# Shaping a nanobody against arsenate reductase

The target is arsenate reductase from Actinomycetes, possibly a single domain of it: MGQTTNGGTASWVPDSCTLPTVQVPLRLAEFDGFLGACARTVDRVDEHTVRIALDADAQVAARAADLATRESSCCSFFTFTVTATGGDLALTIQVPDGYVPVLDALASRATAVMRA

The starting binder is a nanobody (VHH): QVQLQESGGGLVQAGGSLRLSCTTSGFTDGIYVDSWFRQAPGEEREFVGAIMNLIGETDYADSVEGRFTISRDNAKNTFYLQMNSLKTEDTAVYYCARGEFPFSGFYSEEDFDVWGQGTQVTVSS

Co-folded model of the target and the binder:
């Protein structure tokens, strides 16, 4: 659960509890930080799909689920899927046809961040 | 060294049209959202609309939907706000802004890192 940084204490809705009480858009810088810390590989599965293997750890899984939920809470063309199976953890990112150039740029950025 | 510069503001009669320009410079390659905001006297700055730099997808505030159009010219590193059917309530200082792509379409002024200095649009009745 995040705190707002806008000078006011959060006007959160704890009655639904688990909704991010602030709908904070996922930022590239935050995504970069997550990948730099937790990602092991970036694989282009197909034209519309990138798979990012993650350190298989409960905190990483929780963070991946948080990122996926925040992405899905608004008008997004990304589909984020978190898969935890057989001791492996992965984040899969899918886009429709019109957004392949964005996925290309994102995959290139992810690879660059991991090598840094 | 990154910079945004608005131009094209001015005085126009209600029902008229005006086109604003925003030139971007100093940016590295990236995934950006380019946007317009406006601020009327005594009010908070409000989102007007945005365009993604890679795919041209646009989004608009309800108050301007159907009247305003955002476009970009990749060769000139410039994006535009075409304002038609202007109303006196459109009078404001208009700012262009650029931010890194948010994975969601949620746009508030905190989402944008770099801002222009603003250009005045005055719509007379």
């Amino acid at each position: 659960m995040g705190q707002t940084t806008n000078g006011g204490t959060a006007s959160w809705v704890p009655d639904s509890c688990t909704l991010p009480t602030v709908q904070v858009p996922l930022r590239l810088a935050e995504f970069d930080g997550f990948l730099g810390a937790c990602a092991r590989t970036v694989d282009r599965v197909d034209e519309h799909t990138v798979r990012i293997a993650l350190d298989a750890d409960a905190q990483v899984a929780a963070r991946a689920a948080d990122l996926a939920t925040r992405e899905s809470s608004c008008c997004s063309f990304f589909t984020f899927t978190v898969t935890a199976t057989g001791g492996d953890l992965a984040l899969t990112i899918q886009v429709p046809d019109g957004y392949v150039p964005v996925l290309d740029a994102l995959a290139s950025r992810a690879t660059a961040v991991m090598r840094a | 060294q990154v910079q945004l510069q608005e131009s094209g503001g001015g005085l126009v009669q209600a029902g008229g049209s005006l086109r604003l320009s925003c030139t971007t410079s100093g940016f590295t390659d990236g995934i950006y959202v380019d946007s317009w905001f406006r601020q009327a006297p005594g009010e908070e700055r409000e989102f007007v609309g945005a365009i993604m730099n890679l795919i041209g997808e646009t989004d608009y505030a309800d108050s301007v939907e159907g009247r305003f159009t955002i476009s970009r010219d990749n060769a000139k590193n410039t994006f535009y706000l075409q304002m038609n059917s202007l109303k006196t309530e459109d009078t404001a200082v208009y700012y262009c802004a650029r931010g890194e792509f948010p994975f969601s379409g949620f746009y508030s002024e905190e989402d944008f890192d770099v801002w222009g200095q603003g250009t005045q649009v005055t719509v007379s009745s």

Residues are numbered sequentially along each chain, without an antibody numbering scheme.

The site combines helices and loops. At the start, the binder's CDR3 loop places F103 in a largely hydrophobic pocket formed by target L26, L28, F31, E71, F78, F80 and L106. Binder E100 and D111 form salt bridges with target R109 and R27, respectively, while CDR2 covers a patch made of target F77, Y99, P101 and V102.

All structures and outcomes here come from computation, with nothing measured at the bench. Each variant is built on and compared with the baseline, the best design so far.

## CDR3 and the neighboring CDR2 patch

Q: What does F101→Y do in CDR3?

A: Predicted binding is essentially unchanged, so the baseline stays. Binder F101 rests against target F77 and F78. Tyrosine adds only a hydroxyl, but the variant cannot be placed reliably, leaving its contacts unknown.

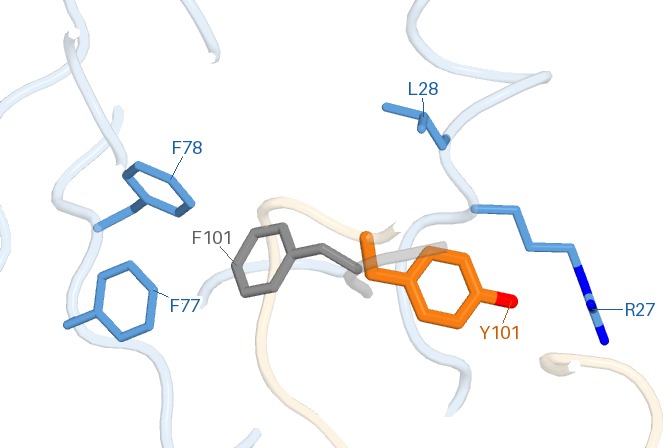
F101→Y near target R27, L28, F77 and F78, with the old side chain gray, the new one orange and target residues blue. The close-ups each come from a single predicted structure, whose polar contacts are dashed; the text goes by what most predictions agree on, which may be fewer bonds.

Q: How does E57→K + P102→F fare?

A: The pair is predicted to stabilize the complex and becomes the baseline. In CDR2, K57 lies against target Y99, which glutamate only grazed. In CDR3, proline's faint touch on target L26 gives way to phenylalanine packing against L28 and L106, although binder F101 loses target F77. An aromatic ring plausibly suits those leucines, but either substitution could supply the gain.

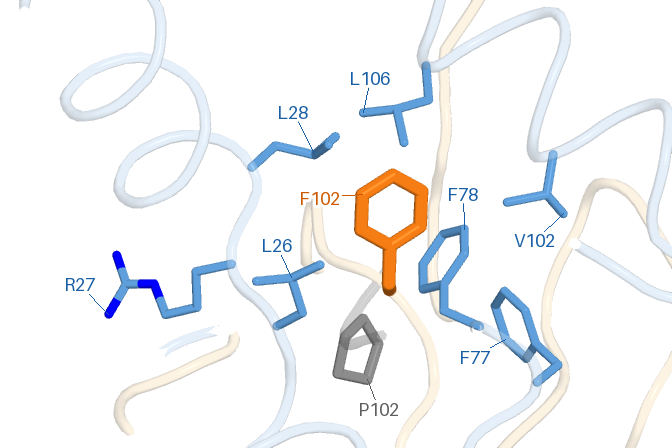
P102→F among target residues including L26, L28 and L106.

Q: What about L54→I + F106→L?

A: The predicted effect is neutral, and neither is kept. Binder residue 54 trades target V102 for P101, binder L106 sits more fully against target P25, and binder F101 regains target F77. These look like exchanges of comparable nonpolar contacts.

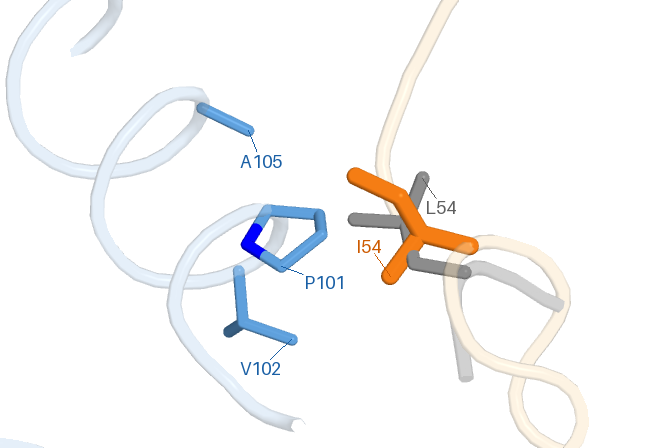
L54→I beside target P101, V102 and A105.

Q: What happens with F102→L?

A: Predicted binding stays about level, and F102 remains. Phenylalanine touches target L28 and L106. Leucine keeps L28, exchanges L106 for L26, E71 and F78, and forms a backbone hydrogen bond with L26. Binder E100 and D111 also gain backbone hydrogen bonds to target L28 and R27, respectively. In this baseline, position 102 apparently need not be aromatic.

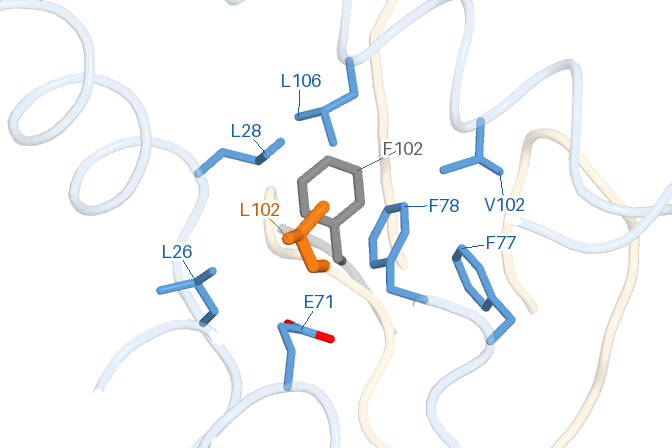
F102→L with target residues including L26, L28, E71, F78 and L106.

Q: And the same substitution next door, F101→L?

A: This variant is predicted to bind more tightly and is the new baseline. F101 now only skims target R27 and L28, whereas leucine settles against R27. Binder I55 gains target F77, binder E100 gains a backbone hydrogen bond with target L28, and binder F102 reaches target F31.

The smaller side chain may let the loop seat better. In this baseline F102 fills the pocket, touches target R27 and makes a backbone hydrogen bond with target L26.

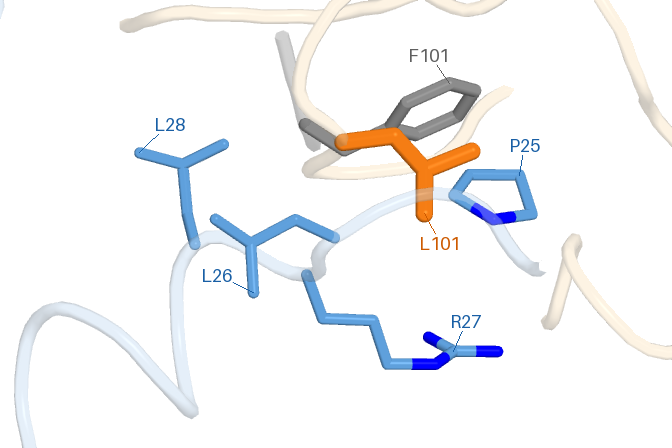
F101→L alongside target P25, L26, R27 and L28.

## Nonpolar surfaces and the target's arginines

Q: What does L54→Y do in CDR2?

A: It is expected to be a much weaker binder, so L54 stays. Leucine contacts target V102, while tyrosine lies on P101, and binder F102 loses target R27. Isoleucine made the same move to P101 in a neutral pair, so tyrosine's bulk or polar hydroxyl is a likelier cause than the change of partner.

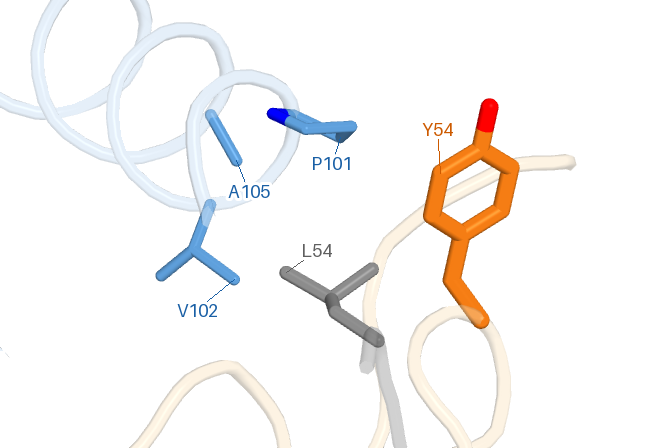
L54→Y next to target P101, V102 and A105.

Q: How does I55→M + E100→P turn out?

A: Predicted binding is sharply reduced, and the pair is dropped. In the baseline, I55 nestles against target F77, Y99 and V102, while E100 bonds to the backbone of target L28 and pairs with target R109. The variant has no dependable modelled arrangement. Proline lacks both a negative charge and a backbone NH, and methionine is more flexible than isoleucine, so either could be responsible.

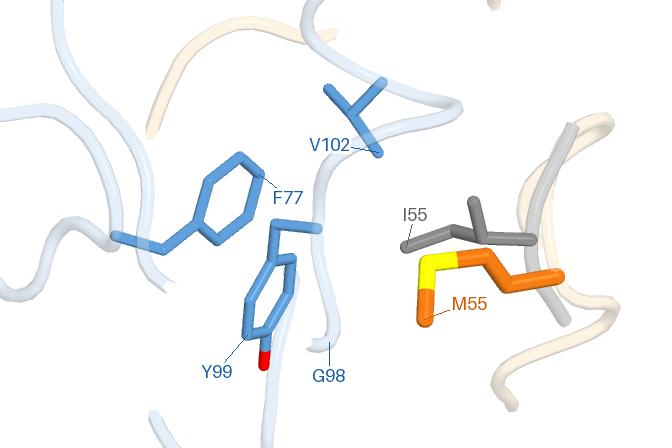
I55→M with target F77, G98, Y99 and V102.

Q: What comes of E100→D + F102→I?

A: The pair is predicted to destabilize the complex and is not kept. D100 touches target L28 but loses both the backbone bond to it and the salt bridge with target R109, perhaps because aspartate is shorter. I102 gives up the pocket for target P25, and binder I55 loses target F77. Both substitutions preserve chemical character, yet neither preserves its contacts.

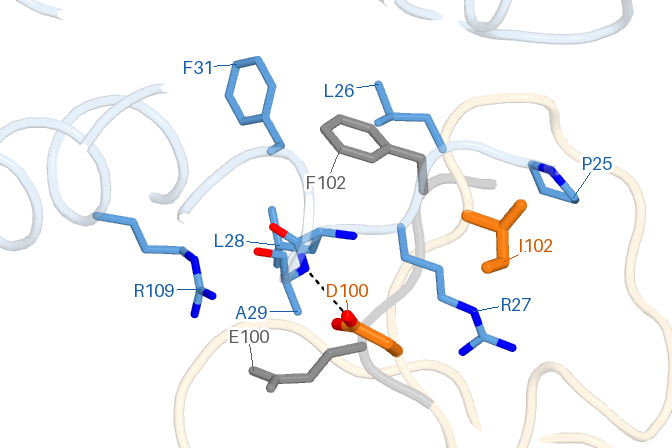
E100→D + F102→I amid target residues including P25, L28, F31 and R109.

Q: What is the effect of Y107→T + D113→N, later in CDR3?

A: The predicted effect is strongly negative, and the baseline stands. Y107 lies against target P25 and D113 forms a salt bridge with target R27, but neither replacement holds a lasting contact. Binder I31 also loses target L28 and L106, and binder M52 loses target V102, though binder F103 gains target F78. The ring, the charge or both may help position the wider interface.

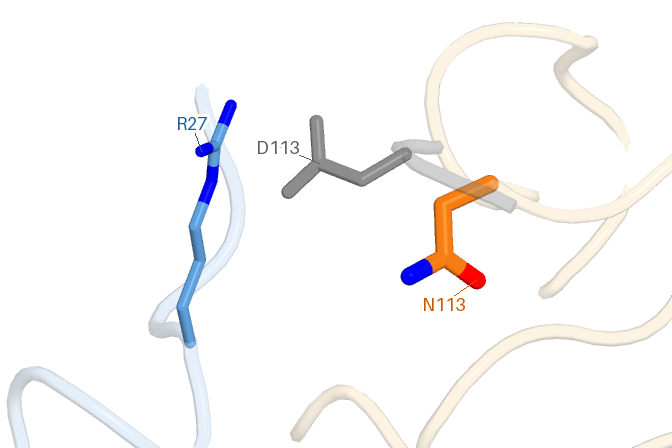
D113→N beside target R27.

## The pocket and the surface around target F77

Q: Where does F102→Y + F106→H lead?

A: The variant is predicted to bind more weakly and is set aside. The binder shifts, and Y102 touches and hydrogen-bonds to target R27 instead of filling the pocket. Binder residue 106 leaves target Q23 and only brushes C74. Binder I55 gains target P101, but it and K57 lose target F77, and binder E100 loses its backbone bond. A hydroxyl may be costly to bury in this pocket, though the histidine could also contribute.

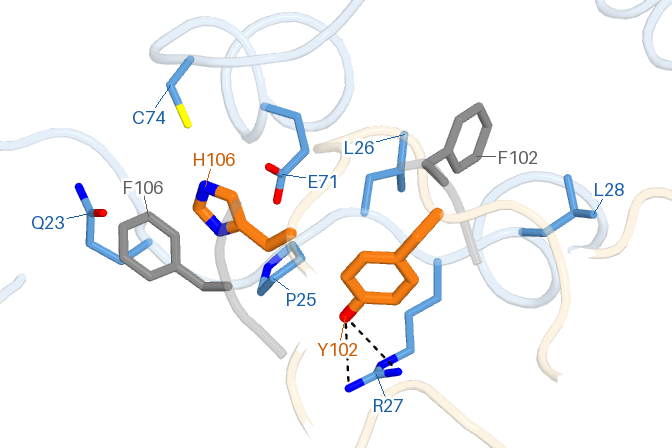
F102→Y + F106→H with target residues including Q23, L26, R27 and C74.

Q: How does K57→F compare with the baseline?

A: Predicted binding is reduced, so lysine stays. K57 rests on target F77, and phenylalanine keeps that contact while adding Y99. Elsewhere, binder F102 loses target R27. These contacts do not clearly explain the decline.

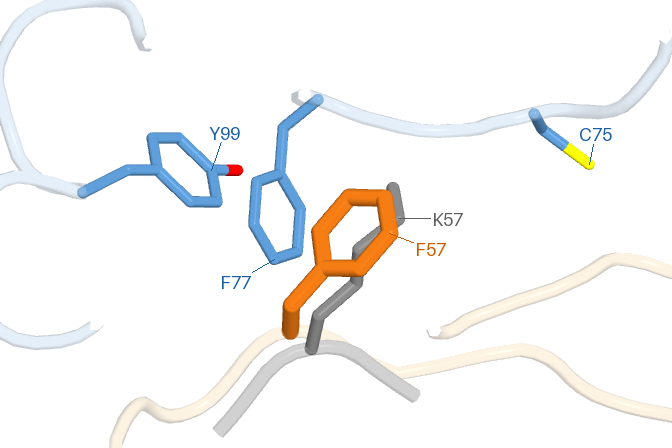
K57→F near target C75, F77 and Y99.

Q: What does I55→Y do?

A: It is predicted to destabilize the complex greatly and is discarded. Isoleucine fits among target F77, Y99 and V102, while the tyrosine variant's placement is uncertain. The spot may need a compact hydrophobic side chain, which would also fit the earlier result involving methionine.

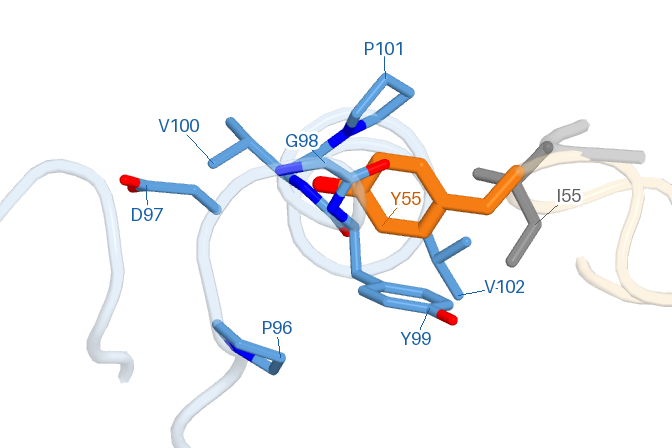
I55→Y laid onto the baseline's pose, near target residues including Y99, P101 and V102.

Q: What follows from F102→W + D113→S?

A: This is expected to be a far weaker binder, and neither substitution is kept. Tryptophan contacts target L28, A105, L106 and R109, giving up F31, F78 and the backbone bond to L26, among others. Serine loses the salt bridge to target R27. Contacts rearrange elsewhere too, with binder I31 moving from target L28 and L106 to V102. Tryptophan may be too large for the pocket, but its effect cannot be separated from the lost charge.

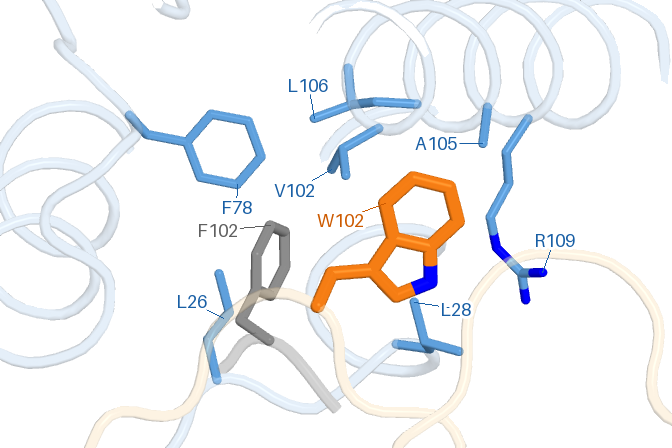
F102→W among target residues including L28, A105, L106 and R109.

## CDR2 and the edge of the site

Q: How does L54→I + G105→F fare?

A: The predicted effect is negative, so the baseline holds. I54 keeps target V102 and adds P101. Binder G105 hardly reaches target C75, whereas phenylalanine lies against S73 and C74. Binder E100 gains packing with target L28, and binder F102 loses target R27. Since I54 was tolerated in an earlier pair, replacing the flexible glycine is the likelier cost, although no variant isolates it.

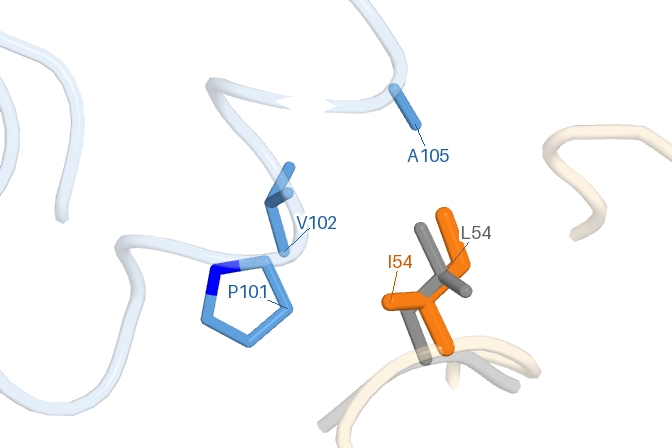
L54→I with target P101, V102 and A105.

Q: What about K57→H?

A: Predicted binding is about the same, and K57 is retained. Histidine keeps target F77 and adds packing and a hydrogen bond with Y99. Binder F102 loses target R27 here too, so that loss alone is unlikely to explain earlier declines. With lysine and histidine both ahead of phenylalanine, position 57 may prefer a side chain that offers a polar group as well as packing.

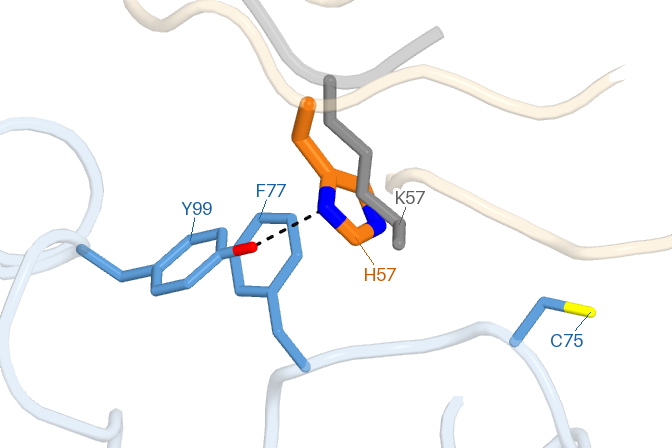
K57→H beside target C75, F77 and Y99.

Q: What does M52→Q + L54→I do?

A: Predicted binding is improved, and both substitutions join the baseline. Q52 keeps methionine's contact with target F77 but releases V102, while I54 spans target P101 and V102, where leucine met only V102. Binder I55, F102 and F103 gain target P101, F80 and F77, respectively, suggesting that both loops seat more closely. Earlier pairs containing I54 brought no gain, which hints at Q52 or the combination, but neither is tested alone.

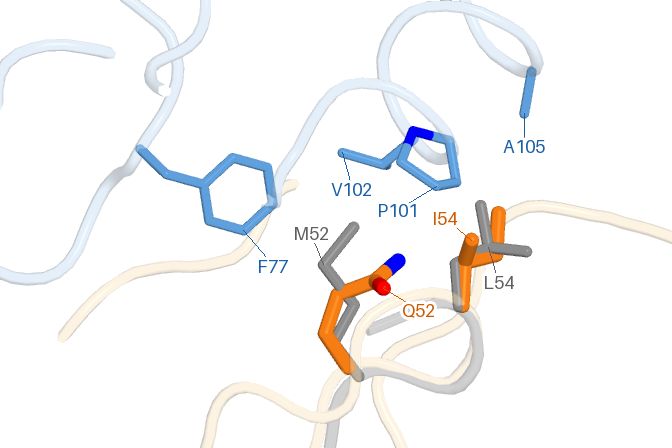
M52→Q + L54→I with target F77, P101, V102 and A105.

## What the target wants from a binder

The best design carries M52→Q + L54→I + E57→K + F101→L + P102→F. It is predicted to bind much more tightly than the starting nanobody, and its interface is modelled with confidence.

Its sequence is: QVQLQESGGGLVQAGGSLRLSCTTSGFTDGIYVDSWFRQAPGEEREFVGAIQNIIGKTDYADSVEGRFTISRDNAKNTFYLQMNSLKTEDTAVYYCARGELFFSGFYSEEDFDVWGQGTQVTVSS

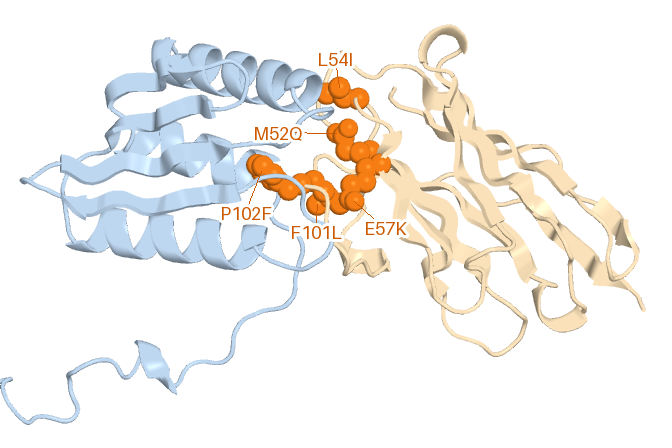
The final complex, with the target pale blue, the binder pale orange and side chains that differ from the start as orange spheres.

In CDR3, the predictions favor phenylalanine at binder position 102, filling the pocket first occupied by binder F103, which now rests on target C75 and F77. Leucine at 102 is comparable in an earlier baseline. Leucine at 101, against target R27, is the one gain traced to a single substitution.

Around the pocket, they favor keeping binder E100 for target R109 and the L28 backbone, binder D113 for target R27, and binder Y107 for target P25, though this evidence comes from paired substitutions. In CDR1, I31 adds nonpolar contact with target L28, A105 and L106.

In CDR2, they favor compact, branched hydrophobic side chains at 54 and 55 over target P101 and V102. These are flanked by polar residues that can also pack against target F77: glutamine at 52, and lysine or histidine at 57.

The predictions argue against tyrosine at binder 54 or 55 and phenylalanine at 57. Less directly, paired substitutions warn against isoleucine, tyrosine or tryptophan at 102, a bulky residue at 105, shortening or removing the acid at 100, and neutralizing the one at 113.